# Nanobody substitutions against a DUF402 protein

The target was a DUF402 domain-containing protein from Chloroflexota.

Target sequence: MITVVKQNPLGEAKVQYQGEIVERTSHKVIIQAYWSRTTKNLGYTSFEPGDRFIEYYYSNRWFNIFDIASTDGERKGWYCNIAEPAVIFDNRIEQVDLLLDVWVTPKGETLILDEDE

Starting nanobody, numbered sequentially like the target: EVQLVESGGGLVQPGGSLRLSCAASGRISSNVVMGWYRQAPGKGRELVAGINSSEVVLGYADSVKGRFTISRDNAKNTLYLQMNSLRPEDTAVYYCAFVNIPQIGGELYIDVYWGQGTLVTVSS

Co-folded model of the target and the binder:
């Protein structure tokens, strides 16, 4: 298990959750997490209880990527955040969000998002 | 790969104006997201404004609303930031960000490019 702490540009923790490590190398951590809250309708997609998030964090790249699929394995799309390179500890990932998010559909269409919540 | 060249920074008095440009060249996909960030001394990078390939502006930082305007020229692959009514707190290195999202063989590839930055100093 590893704790993910998402920070705003002021360094304040905004979101915290846990995930299971799938892969760890010197510059990359891949985790698996599940949407555990009530359904969140975003317009372009929805996050539903049990949706699987495969999350890619890099200590040397200015983004992260969430590969999101429903419980039956059908991909909903990719959620890509522009962020400072992650600071990766043994059981903790900290990353400053740079507030520019991109949604990519399975067909390759892109949407730019404003991360208010 | 993509190369970015920023220009237009400089020293300006409070209340003045500058126009920043970011020219992109190289392999540019149709799915391109661009934005301006700034970094003041001792601080992290702050999103100033973003714009998509359809020239839809996605928002401005509250501190620059009404004073700054983002735009792009798709024919020239150039991103602009018009900065009016400049204040000392706008002093920063301004970076353009270019997010290229080619999808090849059903796999997602993402490349994020940054320019070297252009310094804007607002001082009397």
């Amino acid at each position: 298990m590893i704790t993910v702490v998402k920070q705003n540009p002021l360094g304040e923790a905004k979101v915290q959750y846990q995930g299971e490590i799938v892969e760890r190398t010197s510059h990359k951590v891949i985790i698996q997490a599940y949407w555990s809250r009530t359904t969140k309708n975003l317009g372009y997609t929805s996050f539903e209880p049990g949706d699987r998030f495969i999350e890619y964090y890099y200590s040397n790249r200015w983004f992260n990527i969430f590969d999101i699929a429903s419980t039956d394995g059908e991909r909903k799309g990719w959620y890509c955040n522009i962020a400072e390179p992650a600071v990766i500890f043994d059981n903790r990932i900290e990353q400053v969000d740079l507030l520019l998010d991109v949604w990519v559909t399975p067909k390759g269409e892109t949407l730019i998002l404003d991360e208010d919540e | 790969e993509v190369q970015l060249v920023e220009s237009g920074g400089g020293l300006v008095q409070p209340g003045g104006s500058l126009r920043l440009s970011c020219a992109a060249s190289g392999r540019i996909s149709s799915n391109v997201v661009m934005g301006w960030y700034r970094q003041a001394p001792g601080k992290g990078r702050e999103l100033v404004a973003g714009i998509n390939s359809s020239e839809v502006v996605l928002g401005y930082a509250d501190s620059v609303k009404g004073r700054f305007t983002i735009s792009r020229d798709n024919a020239k692959n150039t991103l602009y930031l018009q900065m009016n009514s400049l204040r000392p707190e706008d002093t920063a290195v301004y970076y353009c960000a270019f997010v290229n999202i080619p999808q090849i063989g059903g796999e997602l590839y993402i490349d994020v490019y940054w320019g070297q930055g252009t310094l804007v100093t607002v001082s009397s």

All structures and binding changes here were computed predictions, not laboratory measurements.

## 1. Ile51Tyr/Leu108Val

With Ile51Tyr/Leu108Val in place, the binder's predicted binding stayed about the same. Position 51, in CDR2, made no lasting contact in either form. In CDR3, the shorter Val108 touched target Trp78 and Val104, as leucine had. The starting design remained the reference.

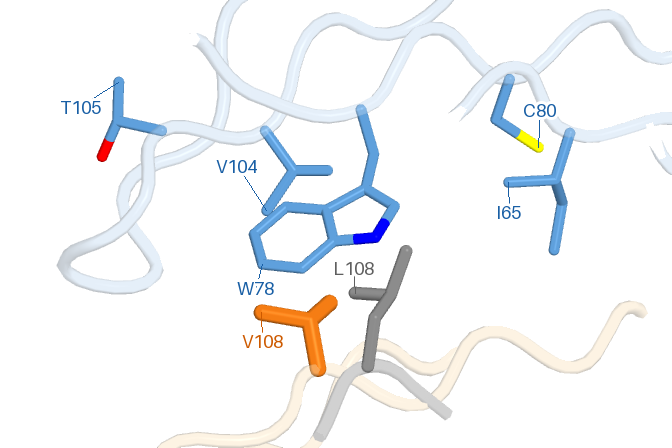
Leu108Val near target Trp78 and Val104, with the old side chain gray, the new one orange and target residues blue. Dashes in these pictures mark polar contacts in a single prediction; the description keeps to bonds found in a majority of the models.

## 2. Val99Ile

Val99Ile, in CDR3, hardly moved predicted binding. Both side chains rested against target Ile82, so the extra carbon found no new partner, and we kept valine.

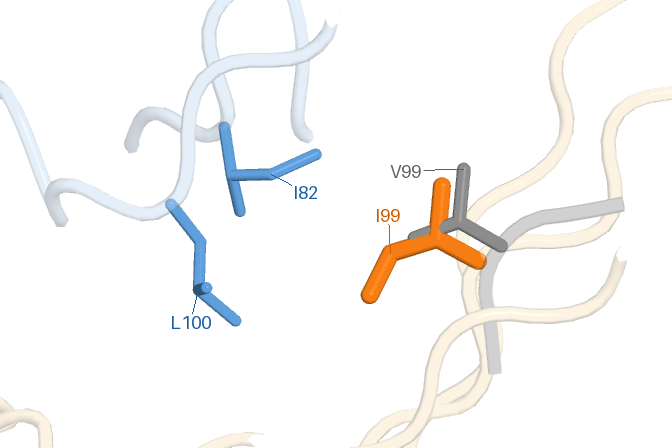
Val99Ile beside target Ile82 and Leu100.

## 3. Leu58Phe/Gln103Leu

For Leu58Phe/Gln103Leu, the prediction was much stronger binding. In CDR2, Phe58 kept the contact with target Ile112 and added Leu100. In CDR3, Gln103 had only grazed the target, whereas leucine settled against its Trp78, Lys107 and Gly108. Binder Leu47 lost target Leu99.

Both substitutions plausibly buried more nonpolar surface, but we could not divide the credit. This mutant became the reference.

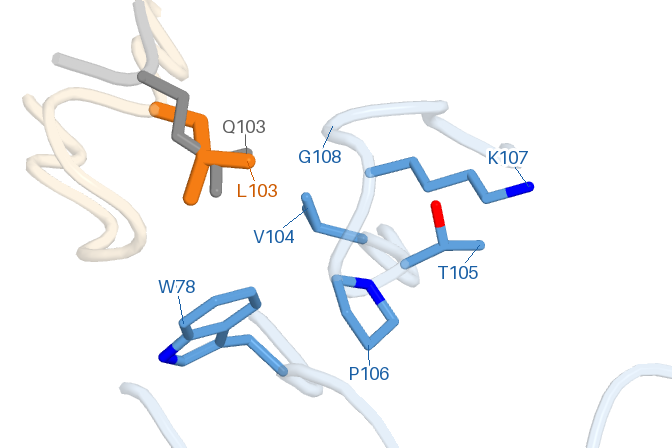
Gln103Leu near target Trp78, Lys107 and Gly108.

## 4. Leu103Val

With Leu103Val, the binder was predicted to bind better. Valine held on to target Trp78 and Gly108 while giving up Lys107. A compact hydrophobic side chain may have fitted this spot more easily, and it was carried forward.

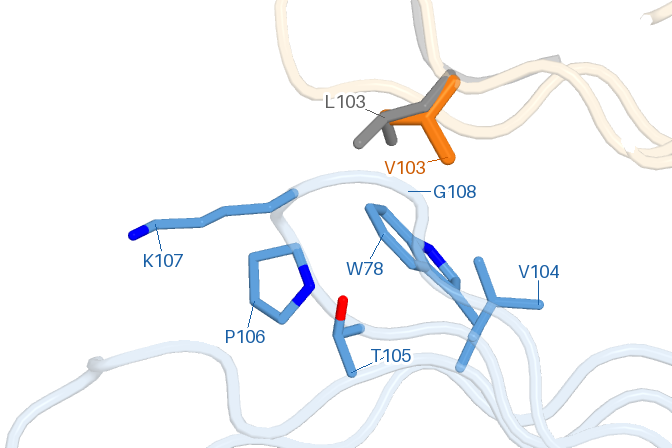
Leu103Val near target Trp78, Lys107 and Gly108.

## 5. Ile110Phe/Asp111Leu

Ile110Phe/Asp111Leu, both in CDR3, severely impaired predicted binding. Phe110 retained isoleucine's target partners, Phe63, Ile65 and Cys80. Leu111, however, could not replace aspartate's salt bridge to target Arg61 and merely brushed Phe63. In the framework, binder Tyr37 shifted its hydrogen bond from the backbone of target Leu98 to that of Leu99.

The lost charge pair was a plausible cause, though this mutant could not separate the substitutions. Neither was kept.

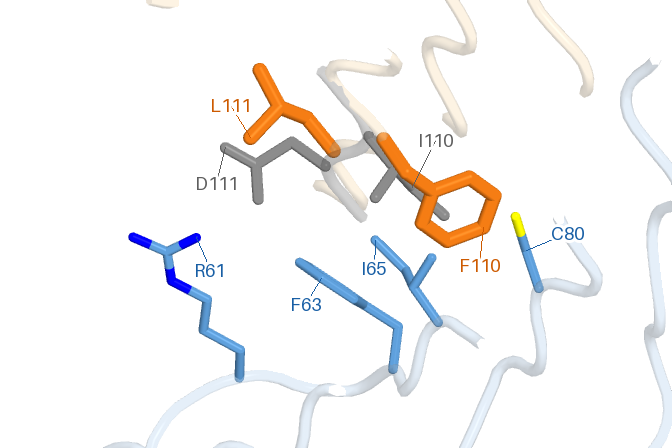
Ile110Phe/Asp111Leu with target Arg61, Phe63, Ile65 and Cys80.

## 6. Val103Asn

Next came Val103Asn, and predicted binding fell sharply. Asparagine lost target Trp78 and scarcely reached Gly108, while binder Glu107 lost its salt bridge to target Arg75. A polar amide probably made a poor partner for the tryptophan ring, and valine stayed.

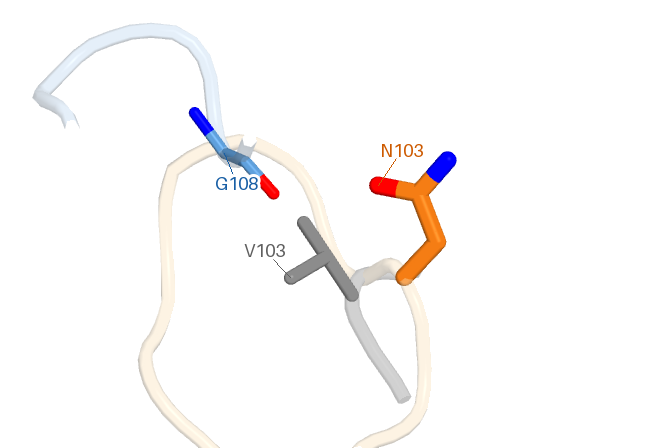
Val103Asn near target Gly108, with the previous binder overlaid on the new pose.

## 7. Val103Arg

With Val103Arg, the binder was expected to bind far worse. Arginine found no stable contact in place of valine's with target Trp78 and Gly108. Target Arg75 also lost its backbone hydrogen bond with binder Gly106 and its salt bridge with binder Glu107. A long, charged side chain apparently unsettled this stretch of CDR3, and the reference stood.

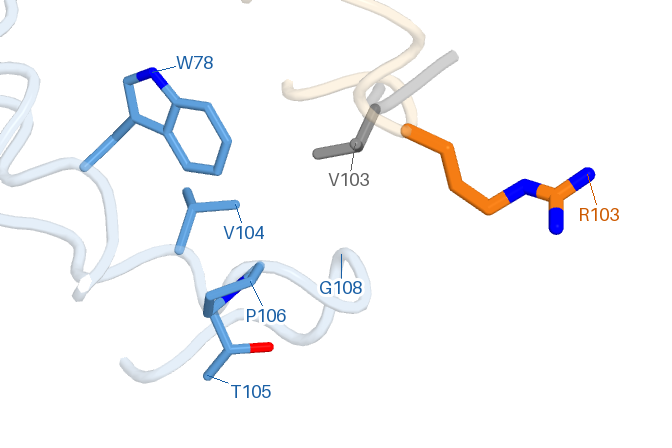
Val103Arg near target Trp78, Val104 and Gly108.

## 8. Leu108Ile

Leu108Ile weakened predicted binding and was dropped. In this reference, leucine lay against target Ile65 and Trp78. Isoleucine kept Trp78 but traded Ile65 for Val104, and binder Asn31 lost its packing against target Thr110.

Reaching Ile65 may have mattered. That would fit the apparent tolerance of valine in the first mutant, whose reference lacked this contact.

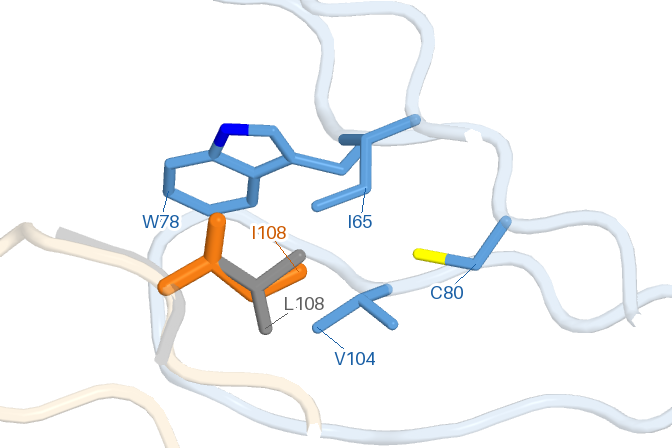
Leu108Ile among target Ile65, Trp78, Cys80 and Val104.

## 9. Ile110Leu

For Ile110Leu, the computed result was stronger binding. Leucine kept target Phe63 and Cys80 but let go of Ile65, while binder Ile101 gained target Val104. Moving the side chain's branch may have let CDR3 sit more comfortably on these hydrophobic strands. This became the reference.

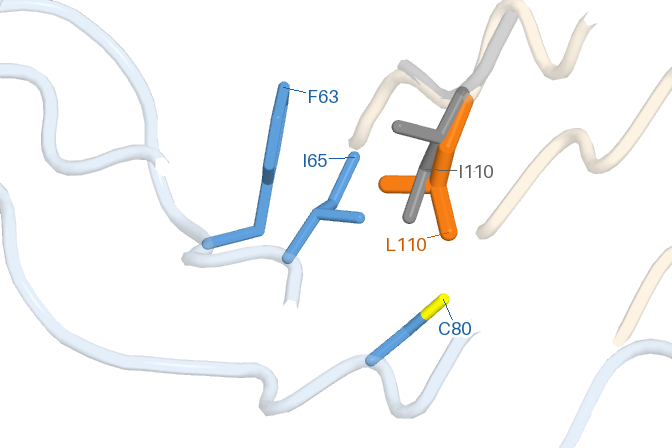
Ile110Leu against target Phe63, Ile65 and Cys80.

## 10. Val99Ile

With Val99Ile in this newer background, predicted binding was essentially unchanged. Target Ile82 was again the partner of both side chains, and valine was retained.

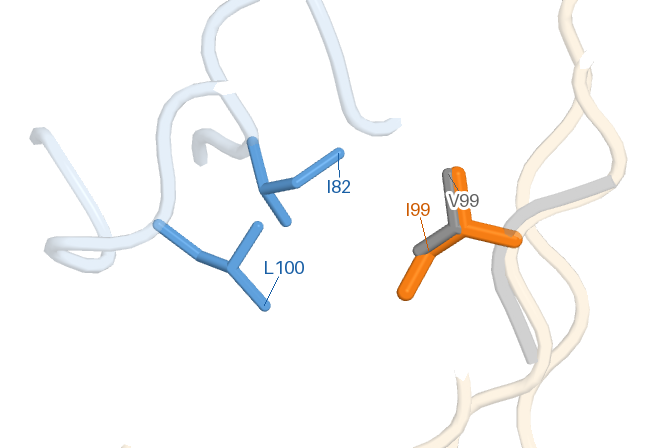
Val99Ile in the updated binder, beside target Ile82 and Leu100.

## 11. Val32Asn

Val32Asn, in CDR1, improved predicted binding and gave us a new reference. Neither residue touched the target consistently. Elsewhere, binder Leu108 gained target Val104, binder Asn31 and Ile101 stopped packing against target Thr110, and binder Val103 lost target Trp78. These shifts did not explain the gain, which may have been an indirect effect on loop shape.

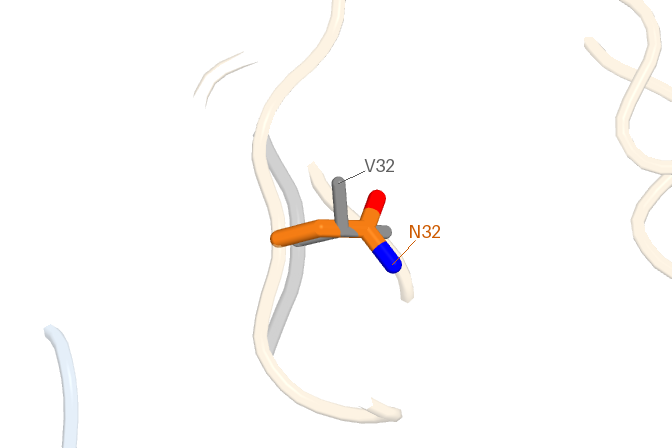
Val32Asn, with no target residue near enough to draw.

## 12. Glu107Lys

We turned to Glu107Lys, in CDR3, and saw little change in predicted binding. The salt bridge to target Arg75 disappeared, and lysine only skimmed target Trp78. Binder Val103 regained Trp78 as binder Leu108 lost target Val104.

The bridge thus seemed dispensable, and its loss alone was unlikely to explain the polar mutants at position 103. Glutamate stayed.

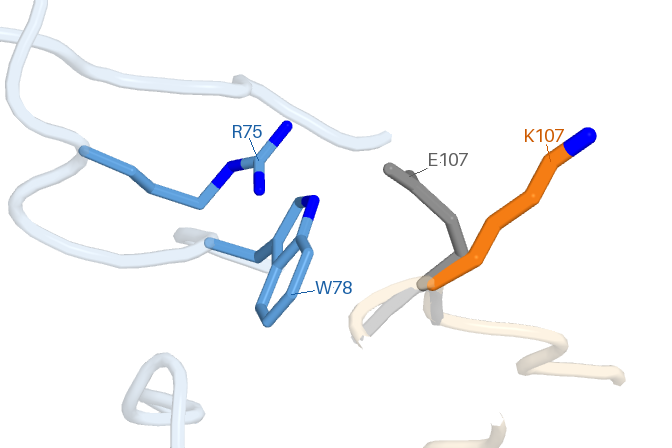
Glu107Lys near target Arg75 and Trp78.

## 13. Phe58Lys

With Phe58Lys, the modelled binder bound about as well as the reference. Lysine gave up target Leu100, kept Ile112 and formed a salt bridge with Asp114. Binder Leu47 and Asn52 also picked up target Leu99 and Ile112, respectively. These gains may have offset the missing ring, but we kept phenylalanine.

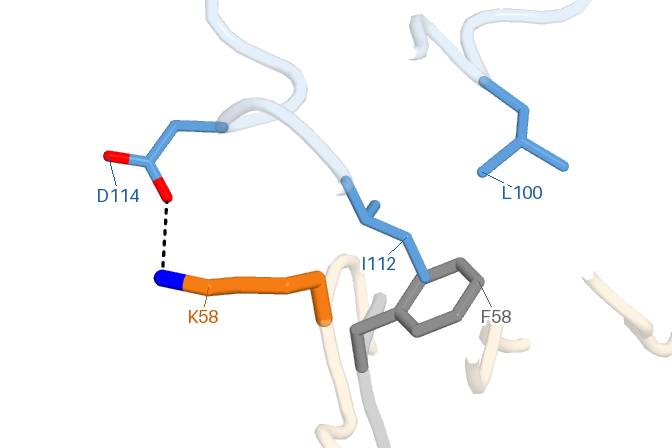
Phe58Lys with target Leu100, Ile112 and Asp114.

## 14. Asn31Ser

Asn31Ser, in CDR1, made little difference to predicted binding and was not adopted. Asparagine had hydrogen-bonded to target Thr110 and the backbone of Gly108, both of which the shorter serine just grazed. Binder Ile101 regained target Thr110. The hydrogen bonds perhaps offered little over bonds to water, or the new packing compensated.

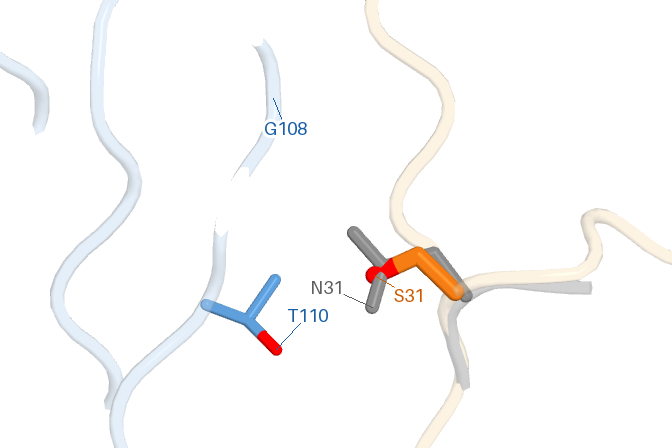
Asn31Ser near target Gly108 and Thr110.

## 15. Val99Thr/Val103Leu

The prediction for Val99Thr/Val103Leu was weaker binding. Threonine still met target Ile82, and Leu103 added target Trp78 to valine's contact with Gly108. However, binder Tyr37 lost its hydrogen bond to the backbone of target Leu98, and binder Ile101 lost target Val104.

Either substitution could have contributed, since one put a hydroxyl beside a hydrocarbon and the other reversed an earlier gain. The reference stood.

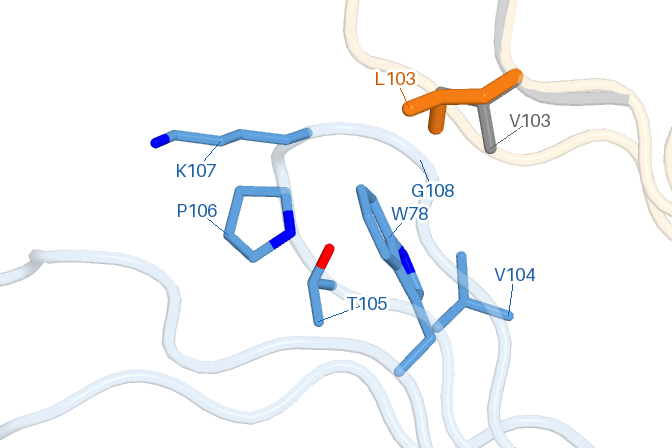
Val103Leu near target Trp78 and Gly108.

## 16. Val99Lys

With Val99Lys, the binder was predicted to bind much worse, and it was set aside. Valine had rested on target Ile82, but the mutant could not be placed reliably, so its contacts were unknown. Burying a charge in this hydrophobic spot would probably have been costly.

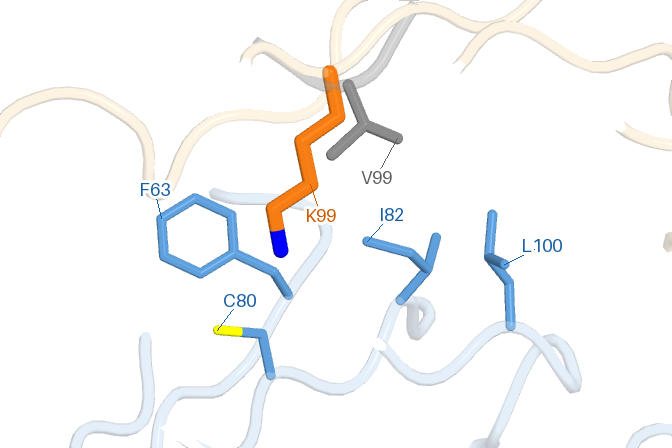
Val99Lys overlaid on the earlier design's pose, near target Phe63, Cys80, Ile82 and Leu100.

## 17. Leu110Phe

Leu110Phe left predicted binding about where it was, so leucine stayed. The ring kept target Phe63 and Cys80 and added Ile65 and Ile82, while binder Leu108 lost Ile65. Broader contact was therefore not automatically better. This tolerance also pointed to Asp111Leu as the likelier problem in the fifth mutant, although the backgrounds differed.

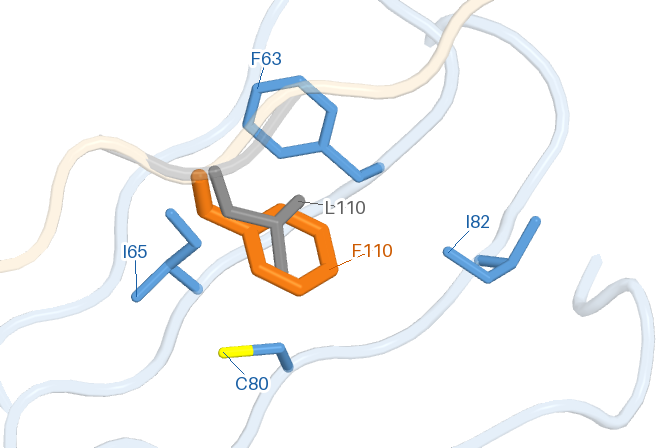
Leu110Phe among target Phe63, Ile65, Cys80 and Ile82.

## The best design and what the predictions favored

The best design carried Val32Asn/Leu58Phe/Gln103Val/Ile110Leu. It had a confidently modelled interface and was predicted to bind far better than the starting nanobody.

Final sequence: EVQLVESGGGLVQPGGSLRLSCAASGRISSNNVMGWYRQAPGKGRELVAGINSSEVVFGYADSVKGRFTISRDNAKNTLYLQMNSLRPEDTAVYYCAFVNIPVIGGELYLDVYWGQGTLVTVSS

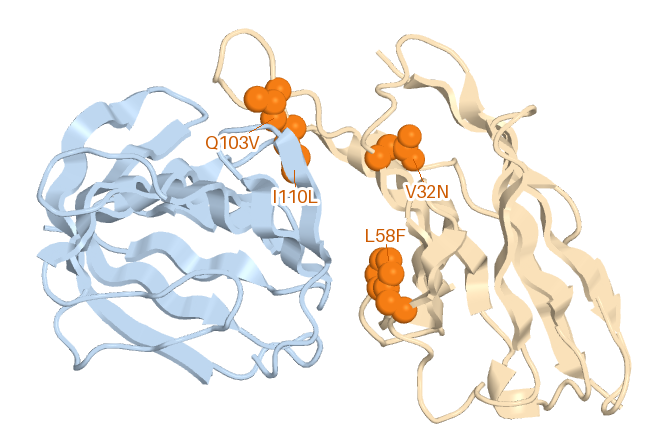
The final complex, with the target pale blue, the binder pale orange and side chains that differ from the start as orange spheres.

The predictions favored a hydrophobic CDR3 fitted to the target's strands. Binder position 99 took valine or isoleucine against target Ile82. Position 103 did best with valine, near target Trp78 and Gly108. Leucine suited position 108, against target Ile65, Trp78 and Val104, and leucine or phenylalanine suited position 110, against target Phe63 and Cys80.

Around that core, binder Asp111 appeared worth keeping opposite target Arg61, though it was never changed alone. Asparagine was preferred at binder position 32, for unclear reasons, while positions 31, 58 and 107 tolerated the alternatives tried. Framework residues Tyr37, Arg45 and Trp114 covered target Trp62 and Leu98, but their importance went untested.

Above all, the predictions argued against lysine at binder position 99, polar or charged residues at 103, and isoleucine in place of leucine at 108 or 110.